The target is a DUF1801 domain-containing protein from Rhodobacterales.

Target sequence: MAKTTQKTNATQPTNATQPTQADPRAFCNSVTHPGRREDALRLLDLFSKTTGYAPTMWAPSIIGFGRYHYTYASGREGDHLATGFSPRKANMVVYIMPGYTDFSHILARLGPHKLGKSCLYLGRLSKIDEAVLAELIRAGLEDLATRWAIHPQ

Starting antibody Fv, with heavy (HC) and light (LC) chains each numbered sequentially: VH: QVQLQESGPGLVKPSETLSLTCTVSGGSISDYKWSWIRQPPGKGLEWIGYIYYRRSINYNPSLKSRVTISVDTAKNQFSLNLNSVTAADTAVYYCARSNEVLPEFYPPPDIINVWGQGTPVTVSS VL: DIVMTQSPLSLPVTPGEPASMSCRSSQSLVDKEGYSFLDWYLQKPGQSPQLLIYLASRRFSGVSDRFSGSGSGTNFTLKISRVEAEDVGVYYCMQNYTRSRTFGPGTKVDIK

Predicted starting complex, target first:
């Protein structure tokens, strides 16, 4: 009950992937695990520098950089963060949108990770190459921009 | 937490306009898809349409000629107008909000997970 | 227009036993990445609908693992592994593949 009521309950507004008014740096400072907190603060600066965008909170634990409005021939549409990260209990999630392009040539140089559809799962940042991560972020934004316009916010 | 509440007259005469308002509390009307759904007595759910603030408005094709959905951001409300009603428009009317789930699923699914309690409307002389 | 059908329309059940119901769409709901845009809702008596399953097979947060969804493309199934009294209500599938949403007619689940 308690583990599902505050973050994953169907009636909670924080289940949505939408921008919020919360302060991203305050959120990063509130992460209780010291290693995760340190890495979150480093990613906040890395993403800000790499993208040139100001960070925005998207849903309860997602920090986004940039925004795009997607549309499909079927008529489906929505707004989404262009890139970003989420410090999670078990790992650090990095979002590289929209997940249609093979970046294996960059990922091979990154260090340990697991792939999802439009994201990757990292352990500690000390185990990966941050310059390669910045390269991946830029490549992801370039790819996304060929599909939909990206706005700073 | 976001809550939605429908309001409006429960009785509407045939040929007149049905007007309903959904008041949103605990959250902002921006950046979400806001839907109206109805359910005639003893029958199934029928999606009427949604408004996606500053992006698009989309209606059920069978109702498109009679329906208007609008937003009042100052009051944090969205509304339904259905013109030229008949007995067939007698139903419980729900307002609802669509949310995307976590972005690990791309393209993000668009689910309807926040519903109002529903308001009954009868169309009768 | 996408037409959604469900069977059976009425499903009498016995608590403790499994139950199964079907949903069919008139055209494919699968996208280029293999996801089927089919959701399942439960409307308990006197209540607003609640989401159970999205993307054909994903349980929404807080939904009991007794519920499972399966299928792809045009044919979908919702199963309840062990029916409980609170599972009574009408189960609707809904396509959200397009900008227009379409509900099926519902499967009414009642205790025998």
């Amino acid at each position: 009950m308690a583990k599902t009521t505050q973050k994953t309950n169907a009636t909670q507004p924080t289940n949505a992937t939408q921008p919020t008014q919360a302060d991203p740096r305050a959120f990063c400072n509130s992460v209780t695990h010291p290693g995760r907190r340190e890495d979150a603060l480093r990613l906040l600066d890395l993403f800000s520098k790499t993208t040139g965008y100001a960070p925005t909170m998207w849903a309860p634990s997602i920090i986004g950089f940039g925004r795009y409005h997607y549309t499909y021939a079927s008529g489906r549409e929505g707004d989404h963060l262009a890139t970003g990260f989420s410090p999670r209990k078990a790992n650090m999630v990095v979002y590289i949108m929209p997940g249609y392009t093979d970046f294996s040539h960059i990922l091979a140089r990154l260090g340990p990770h697991k792939l999802g559809k439009s994201c990757l799962y990292l352990g500690r940042l000390s185990k990966i190459d941050e310059a390669v991560l910045a390269e991946l972020i830029r490549a992801g934004l370039e790819d996304l921009a060929t599909r939909w316009a990206i706005h700073p916010q | 937490q976001v809550q939605l509440q429908e309001s409006g007259p429960g009785l509407v005469k045939p040929s007149e306009t049905l007007s309903l308002t959904c008041t949103v509390s605990g959250g902002s009307i921006s950046d979400y898809k806001w839907s109206w759904i109805r359910q005639p007595p003893g029958k199934g759910l029928e999606w009427i349409g949604y408004i996606y603030y500053r992006r698009s408005i989309n209606y059920n094709p069978s109702l498109k000629s009679r329906v208007t959905i609008s937003v009042d951001t100052a009051k944090n409300q969205f509304s339904l107008n259905l013109n030229s009603v008949t007995a067939a428009d007698t139903a419980v009317y729900y307002c609802a909000r669509s949310n995307e789930v976590l972005p690990e699923f791309y393209p993000p699914p668009d689910i309807i997970n926040v519903w109002g309690q529903g308001t009954p409307v009868t169309v009768s002389s | 227009d996408i037409v959604m059908t469900q069977s059976p329309l009425s499903l009498p059940v016995t608590p403790g036993e499994p139950a199964s119901m079907s949903c069919r769409s008139s055209q494919s709901l699968v996208d280029k990445e293999g996801y089927s845009f089919l959701d399942w809702y439960l409307q308990k008596p006197g209540q607003s609908p609640q989401l159970l399953i999205y993307l054909a097979s994903r349980r929404f947060s807080g939904v009991s693992d007794r519920f499972s969804g399966s299928g792809s493309g045009t044919n979908f199934t919702l199963k309840i592994s062990r029916v409980e009294a609170e599972d009574v209500g009408v189960y609707y599938c809904m396509q959200n593949y397009t900008r227009s949403r379409t509900f099926g007619p519902g499967t009414k689940v009642d205790i025998k």

All structures and binding effects described here come from prediction, not measurement.

Problem: Do glutamate in place of HC Arg97 and histidine in place of LC Ser61 leave predicted binding unchanged?

Solution: No, it goes down. Neither original residue steadily touches the target, and LC His61 only grazes Pro13 (residues without HC or LC belong to the target). HC Glu100 loses its backbone hydrogen bond with Thr17. Reversing a charge at the base of the third HC loop may unsettle it, though neither substitution is tested alone. The starting antibody remains the working design.

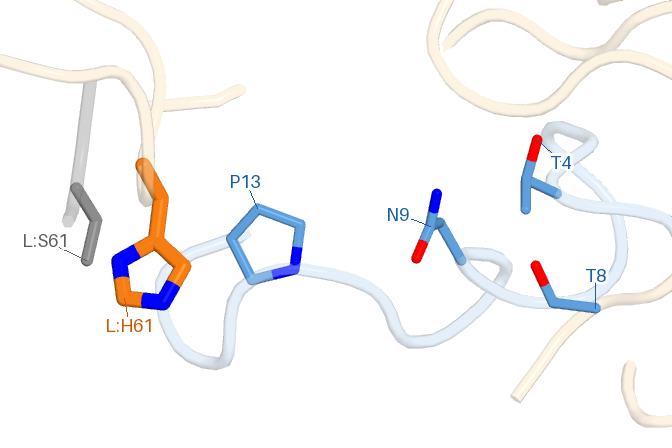
Histidine (orange) in place of LC Ser61 (gray), with target Thr4, Thr8, Asn9 and Pro13 (blue). The close-ups each come from a single predicted structure, whose polar contacts are dashed; the text goes by what most predictions agree on, which may be fewer bonds.

Problem: Asparagine in place of HC Glu100 and phenylalanine in place of HC Leu102 would impair recognition of the target. True?

Solution: Not true; predicted recognition improves. HC Asn100 keeps the backbone bond with Thr17 and trades a hydrogen bond to Tyr70 for one to the backbone of Asp79, an acidic residue that a neutral amide probably approaches more easily. HC Phe102 rests against Ile62, which leucine only brushed, and its backbone bonds to Thr17. Both substitutions enter the working design.

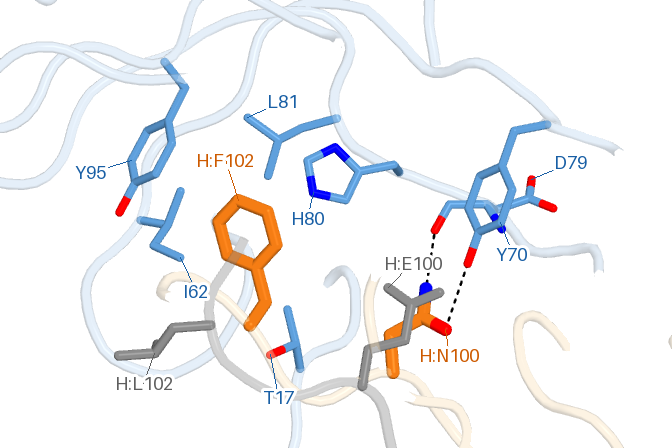
Asparagine in place of HC Glu100 and phenylalanine in place of HC Leu102, with target Thr17, Ile62, Tyr70 and Asp79.

Problem: Will the target be bound less tightly with isoleucine in place of HC Pro103?

Solution: No, about equally tightly in the prediction. Proline packs against Ile62 and Tyr95, whereas isoleucine finds no lasting partner. The antibody shifts, and a new backbone bond between HC Phe102 and Asn15 may compensate. Proline stays.

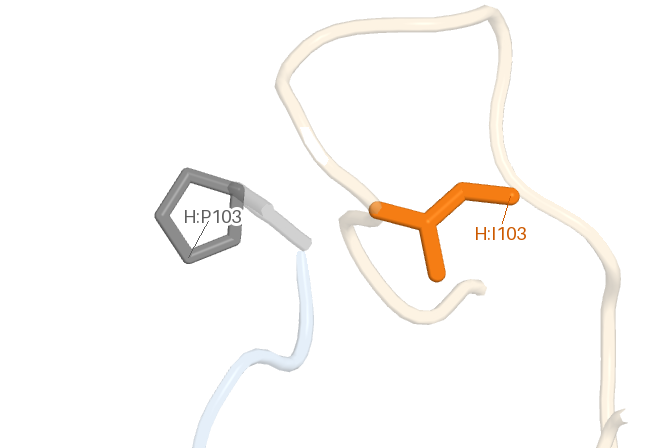
Isoleucine in place of HC Pro103, with the old binder overlaid on the new pose and no target residue near enough to draw.

Problem: Does arginine in place of HC Asn99 leave predicted binding unchanged?

Solution: Yes, essentially. Arginine preserves the packing on Ala16 and adds a hydrogen bond to the Asn15 backbone. However, HC Asn100 gives up its bonds to the Thr17 and Asp79 backbones while forming a different one to Thr17. Gains and losses appear to cancel, and the variant is set aside.

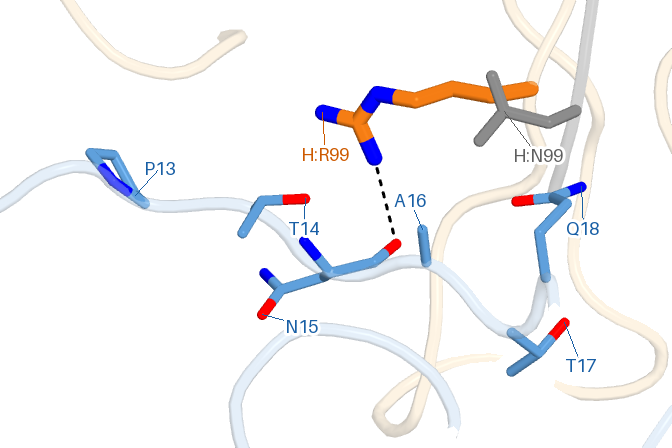
Arginine in place of HC Asn99, with target Asn15, Ala16 and Thr17.

Problem: Aspartate in place of HC Tyr50, proline in place of HC Asn99, glutamate in place of HC Pro107 and tyrosine in place of LC Phe37 would impair recognition. True?

Solution: True, predicted recognition is impaired. HC Glu107 gains a salt bridge with Arg76 and a hydrogen bond to Ser74, while HC Pro99 and LC Tyr37 retain their predecessors' contacts. But the hydrogen bond from HC Tyr50 to Glu77 disappears and the pose moves. A short, acidic aspartate is a poor partner for glutamate, which may contribute. None of the four is kept.

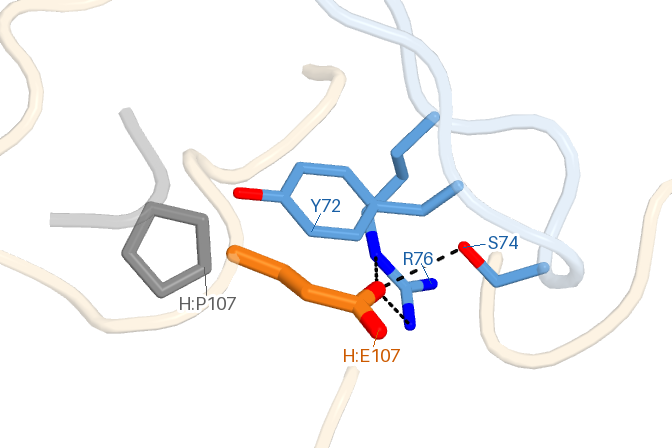
Glutamate in place of HC Pro107, with target Tyr72, Ser74 and Arg76.

Problem: Will the target be bound less tightly with serine in place of LC Thr98?

Solution: No, predicted binding is much the same. Both residues only skim Ser74, so threonine's methyl group seems to matter little. HC Tyr106 loses its hydrogen bond to Tyr72 without evident cost. Threonine stays.

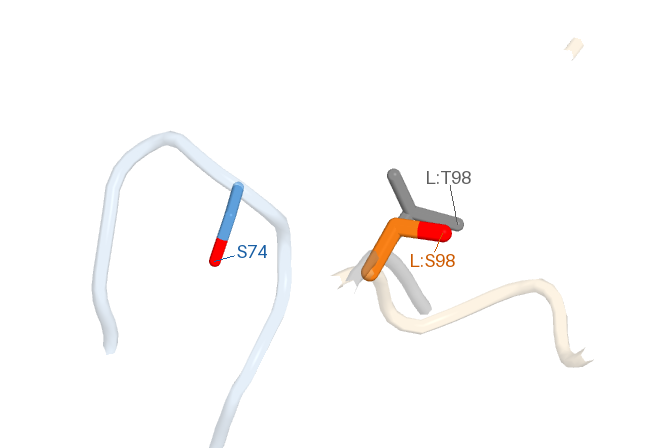
Serine in place of LC Thr98, beside target Ser74.

Problem: Do isoleucine in place of HC Val101, methionine in place of HC Phe105, proline in place of HC Tyr106 and tyrosine in place of LC Arg99 leave predicted binding unchanged?

Solution: No, it goes up. HC Pro106 gives up tyrosine's contacts with Tyr72 and Met97, but still lies against Pro98 and Tyr100 and adds Lys117. LC Tyr99 exchanges a salt bridge with Glu77 for a backbone bond with Ser74. HC Ile101 and HC Met105 touch the target only lightly. New backbone bonds, from HC Pro103 to His80 and from HC Glu104 to Ser118, suggest a better-seated loop. No single substitution can be credited, and all four join the working design.

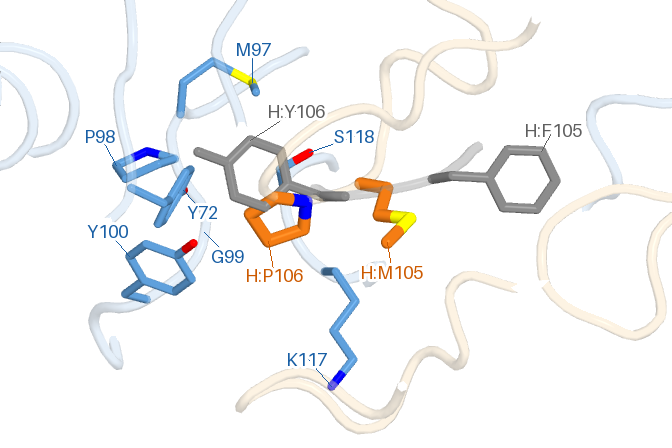
Proline in place of HC Tyr106 and methionine in place of HC Phe105, with target Tyr72, Pro98, Tyr100, Lys117 and Ser118.

Problem: Threonine in place of HC Ser56 and aspartate in place of HC Asn58 would impair recognition. True?

Solution: True, the prediction is for poorer recognition. Both original residues hydrogen-bond to Glu77. Threonine preserves its bond and adds packing, but aspartate replaces a hydrogen-bond donor with a negative charge beside that carboxylate. Repulsion is the likely cause, and the pair is dropped.

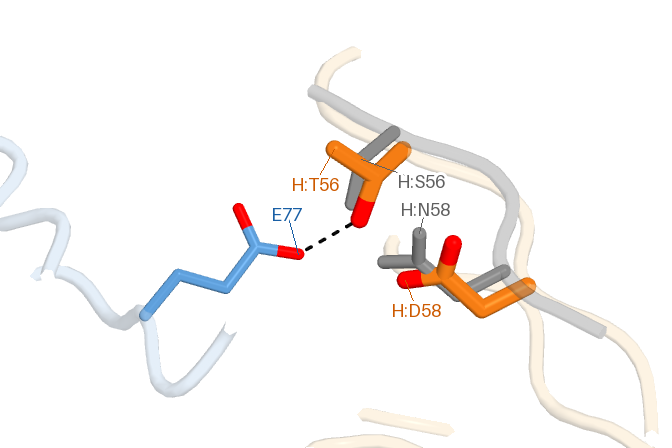
Threonine in place of HC Ser56 and aspartate in place of HC Asn58, with target Glu77.

Problem: Will the target be bound less tightly with serine in place of HC Tyr52 and isoleucine in place of HC Pro108?

Solution: Yes, far less tightly by prediction. HC Tyr52 lies across Glu77 and Gly78 and bonds to both the backbone and side chain of Asp79; serine, probably too short, does none of this. HC Pro108 packs against Tyr70 and His80 and makes a backbone bond to Tyr70, which isoleucine merely grazes. With both anchors gone, the pose shifts. The original residues stay.

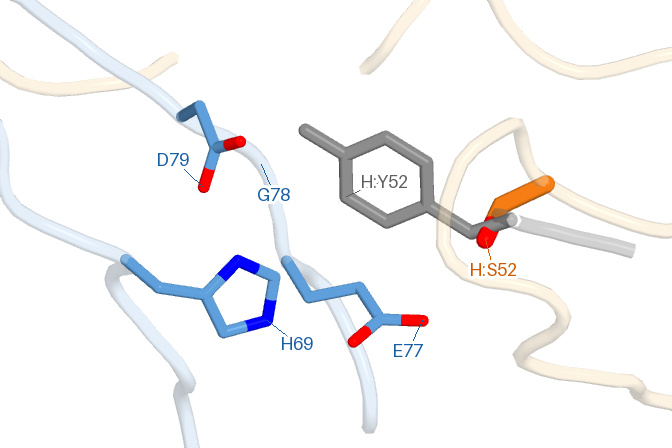
Serine in place of HC Tyr52, with target His69, Glu77, Gly78 and Asp79.

Problem: Do glycine in place of HC Arg55, isoleucine in place of HC Asn100, threonine in place of HC Glu104 and arginine in place of LC Tyr99 leave predicted binding unchanged?

Solution: No, it falls sharply. Asp79 loses both its salt bridge with HC Arg55 and its backbone bond with HC Asn100, neither of which glycine or isoleucine side chains can supply. HC Thr104 lacks glutamate's links to Arg88 and Tyr95, and LC Arg99 lacks the backbone bond with Ser74. These polar losses probably add up, in unknown shares. The variant is discarded.

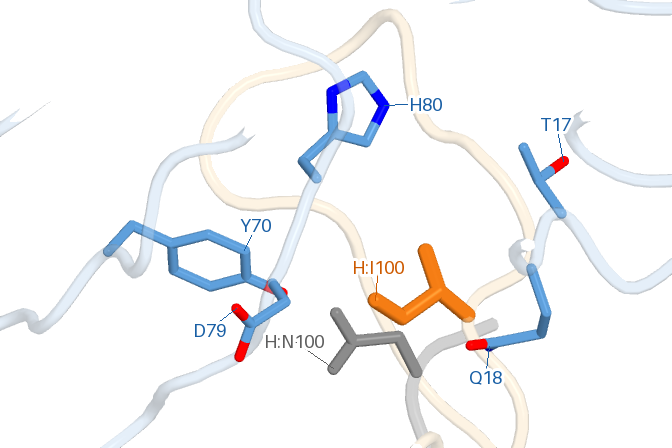
Isoleucine in place of HC Asn100, with target Thr17, Tyr70 and Asp79.

Problem: Alanine in place of HC Pro107 would impair recognition. True?

Solution: Not true; recognition is predicted to improve. Alanine keeps the packing against Tyr70 and Tyr72 and adds a backbone bond to Arg76. The pose shifts, bringing HC Phe102 and HC Pro103 onto Asn15, although HC Asn99 leaves Ala16 and Gln18 and HC Glu104 loses its salt bridge with Arg88. Removing proline's ring plausibly frees the loop to settle differently. Alanine enters the working design.

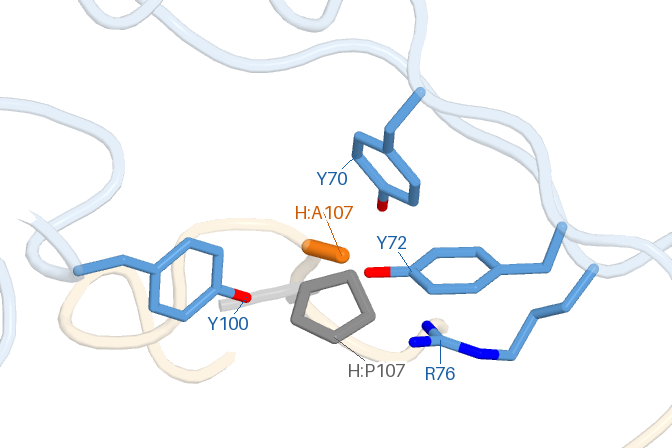
Alanine in place of HC Pro107, with target Tyr70, Tyr72 and Arg76.

Problem: Will the target be bound less tightly with serine in place of HC Tyr32 and tyrosine in place of HC Met105?

Solution: No, predicted binding holds roughly steady. Serine loses tyrosine's contacts with Gln12 and Gln18, HC Tyr105 lacks methionine's backbone bond to His80, and contacts with Asn15 thin out. HC Pro108 gains a backbone bond to Arg76, but that hardly explains why so many losses are tolerated. Neither substitution is kept.

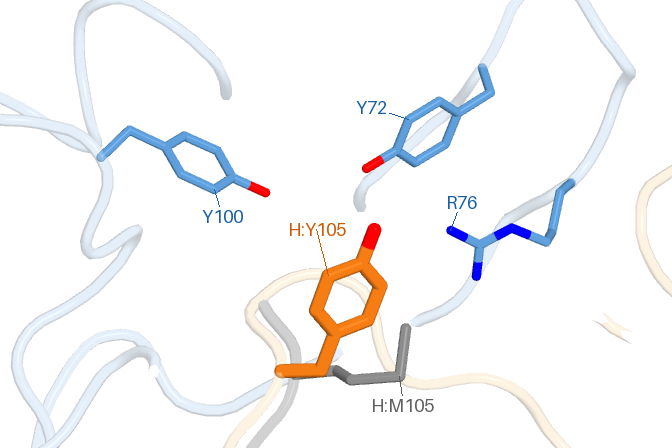
Tyrosine in place of HC Met105, with target Tyr72, Arg76 and Tyr100.

Problem: Does glutamate in place of LC Tyr54 leave predicted binding unchanged?

Solution: No, it goes down. This framework tyrosine hydrogen-bonds to Asn15, while glutamate makes no steady contact. The pose moves, separating HC Pro103 from Asn15, HC Asn100 from Tyr70 and HC Pro108 from Thr17. Tyrosine may help hold the target's N-terminal stretch against the third HC loop, and it stays.

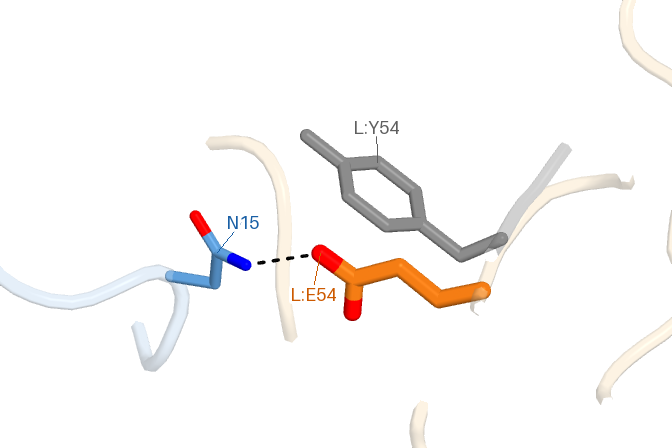
Glutamate in place of LC Tyr54, with target Asn15.

Problem: Leucine in place of HC Pro103 would impair recognition. True?

Solution: True, predicted recognition suffers. Proline now nestles against Asn15, Thr17 and Ile62, with a backbone bond to His80, and leucine keeps none of these contacts. Isoleucine was tolerated here earlier, perhaps because proline then had fewer contacts to lose and a new bond offset them. Proline is retained.

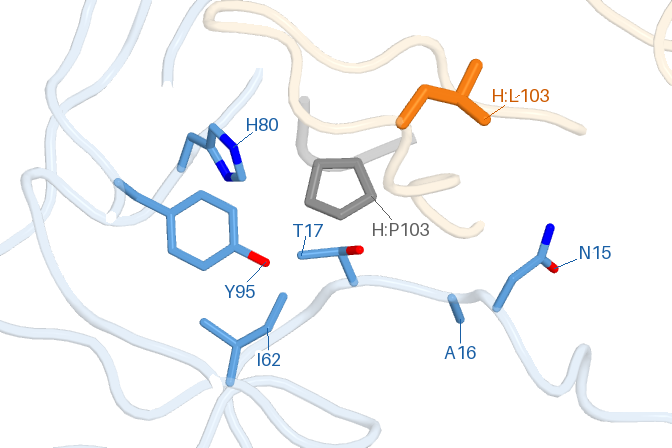
Leucine in place of HC Pro103, with target Asn15, Thr17, Ile62 and His80.

Problem: Will the target be bound less tightly with tyrosine in place of HC Glu104?

Solution: No, about as tightly in the model. Glutamate by now only brushes the target, whereas tyrosine hydrogen-bonds to Asn15 and Arg88 and packs against Tyr95 and Cys119. Why these extra contacts bring no clear gain is not apparent. Glutamate stays.

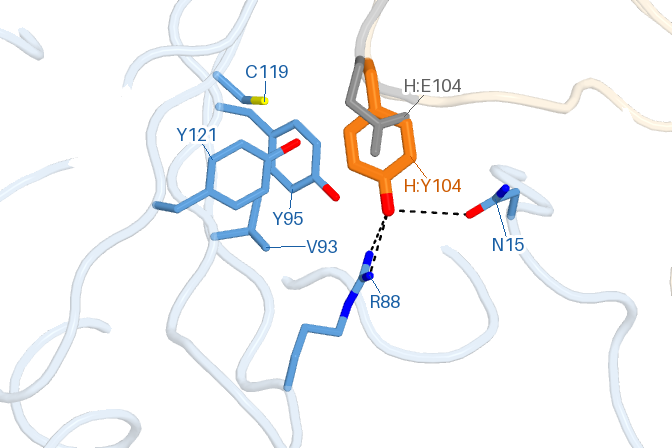
Tyrosine in place of HC Glu104, with target Asn15, Arg88, Tyr95 and Cys119.

The best design carries HC Asn100, Ile101, Phe102, Met105, Pro106 and Ala107, together with LC Tyr99. It is predicted to bind far better than the starting antibody, with a confidently modelled interface.

Final sequence: VH: QVQLQESGPGLVKPSETLSLTCTVSGGSISDYKWSWIRQPPGKGLEWIGYIYYRRSINYNPSLKSRVTISVDTAKNQFSLNLNSVTAADTAVYYCARSNNIFPEMPAPPDIINVWGQGTPVTVSS VL: DIVMTQSPLSLPVTPGEPASMSCRSSQSLVDKEGYSFLDWYLQKPGQSPQLLIYLASRRFSGVSDRFSGSGSGTNFTLKISRVEAEDVGVYYCMQNYTYSRTFGPGTKVDIK

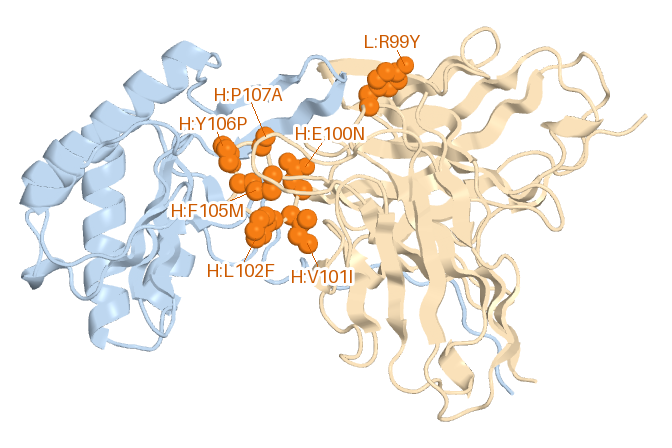
The final complex, with the target pale blue, the binder pale orange and side chains that differ from the start as orange spheres.

Against this target, the predictions favor hydrogen-bond donors and positive charge around Glu77 and Asp79, supplied by HC Lys33, Tyr50, Tyr52, Arg55, Ser56 and Asn100, with HC Asp31 pairing with Arg67. They favor a third HC loop rich in backbone bonds and compact side chains: HC Pro103 against Thr17 and Ile62, HC Pro106 against Pro98 and Tyr100, HC Ala107 against Tyr70 and Tyr72, and HC Pro108 against Tyr70 and His80. HC Phe102 and LC Tyr54 hold Asn15, and LC Tyr99 meets Ser74 and Gly75.

They disfavor acidic residues facing Glu77 or replacing LC Tyr54, shortened side chains facing Asp79, and larger aliphatic residues in place of HC Pro103 or HC Pro108 in the final loop, though several of these changes are tested only in combination. Extra side-chain contacts at HC positions 99 and 104 offer no clear predicted gain by themselves.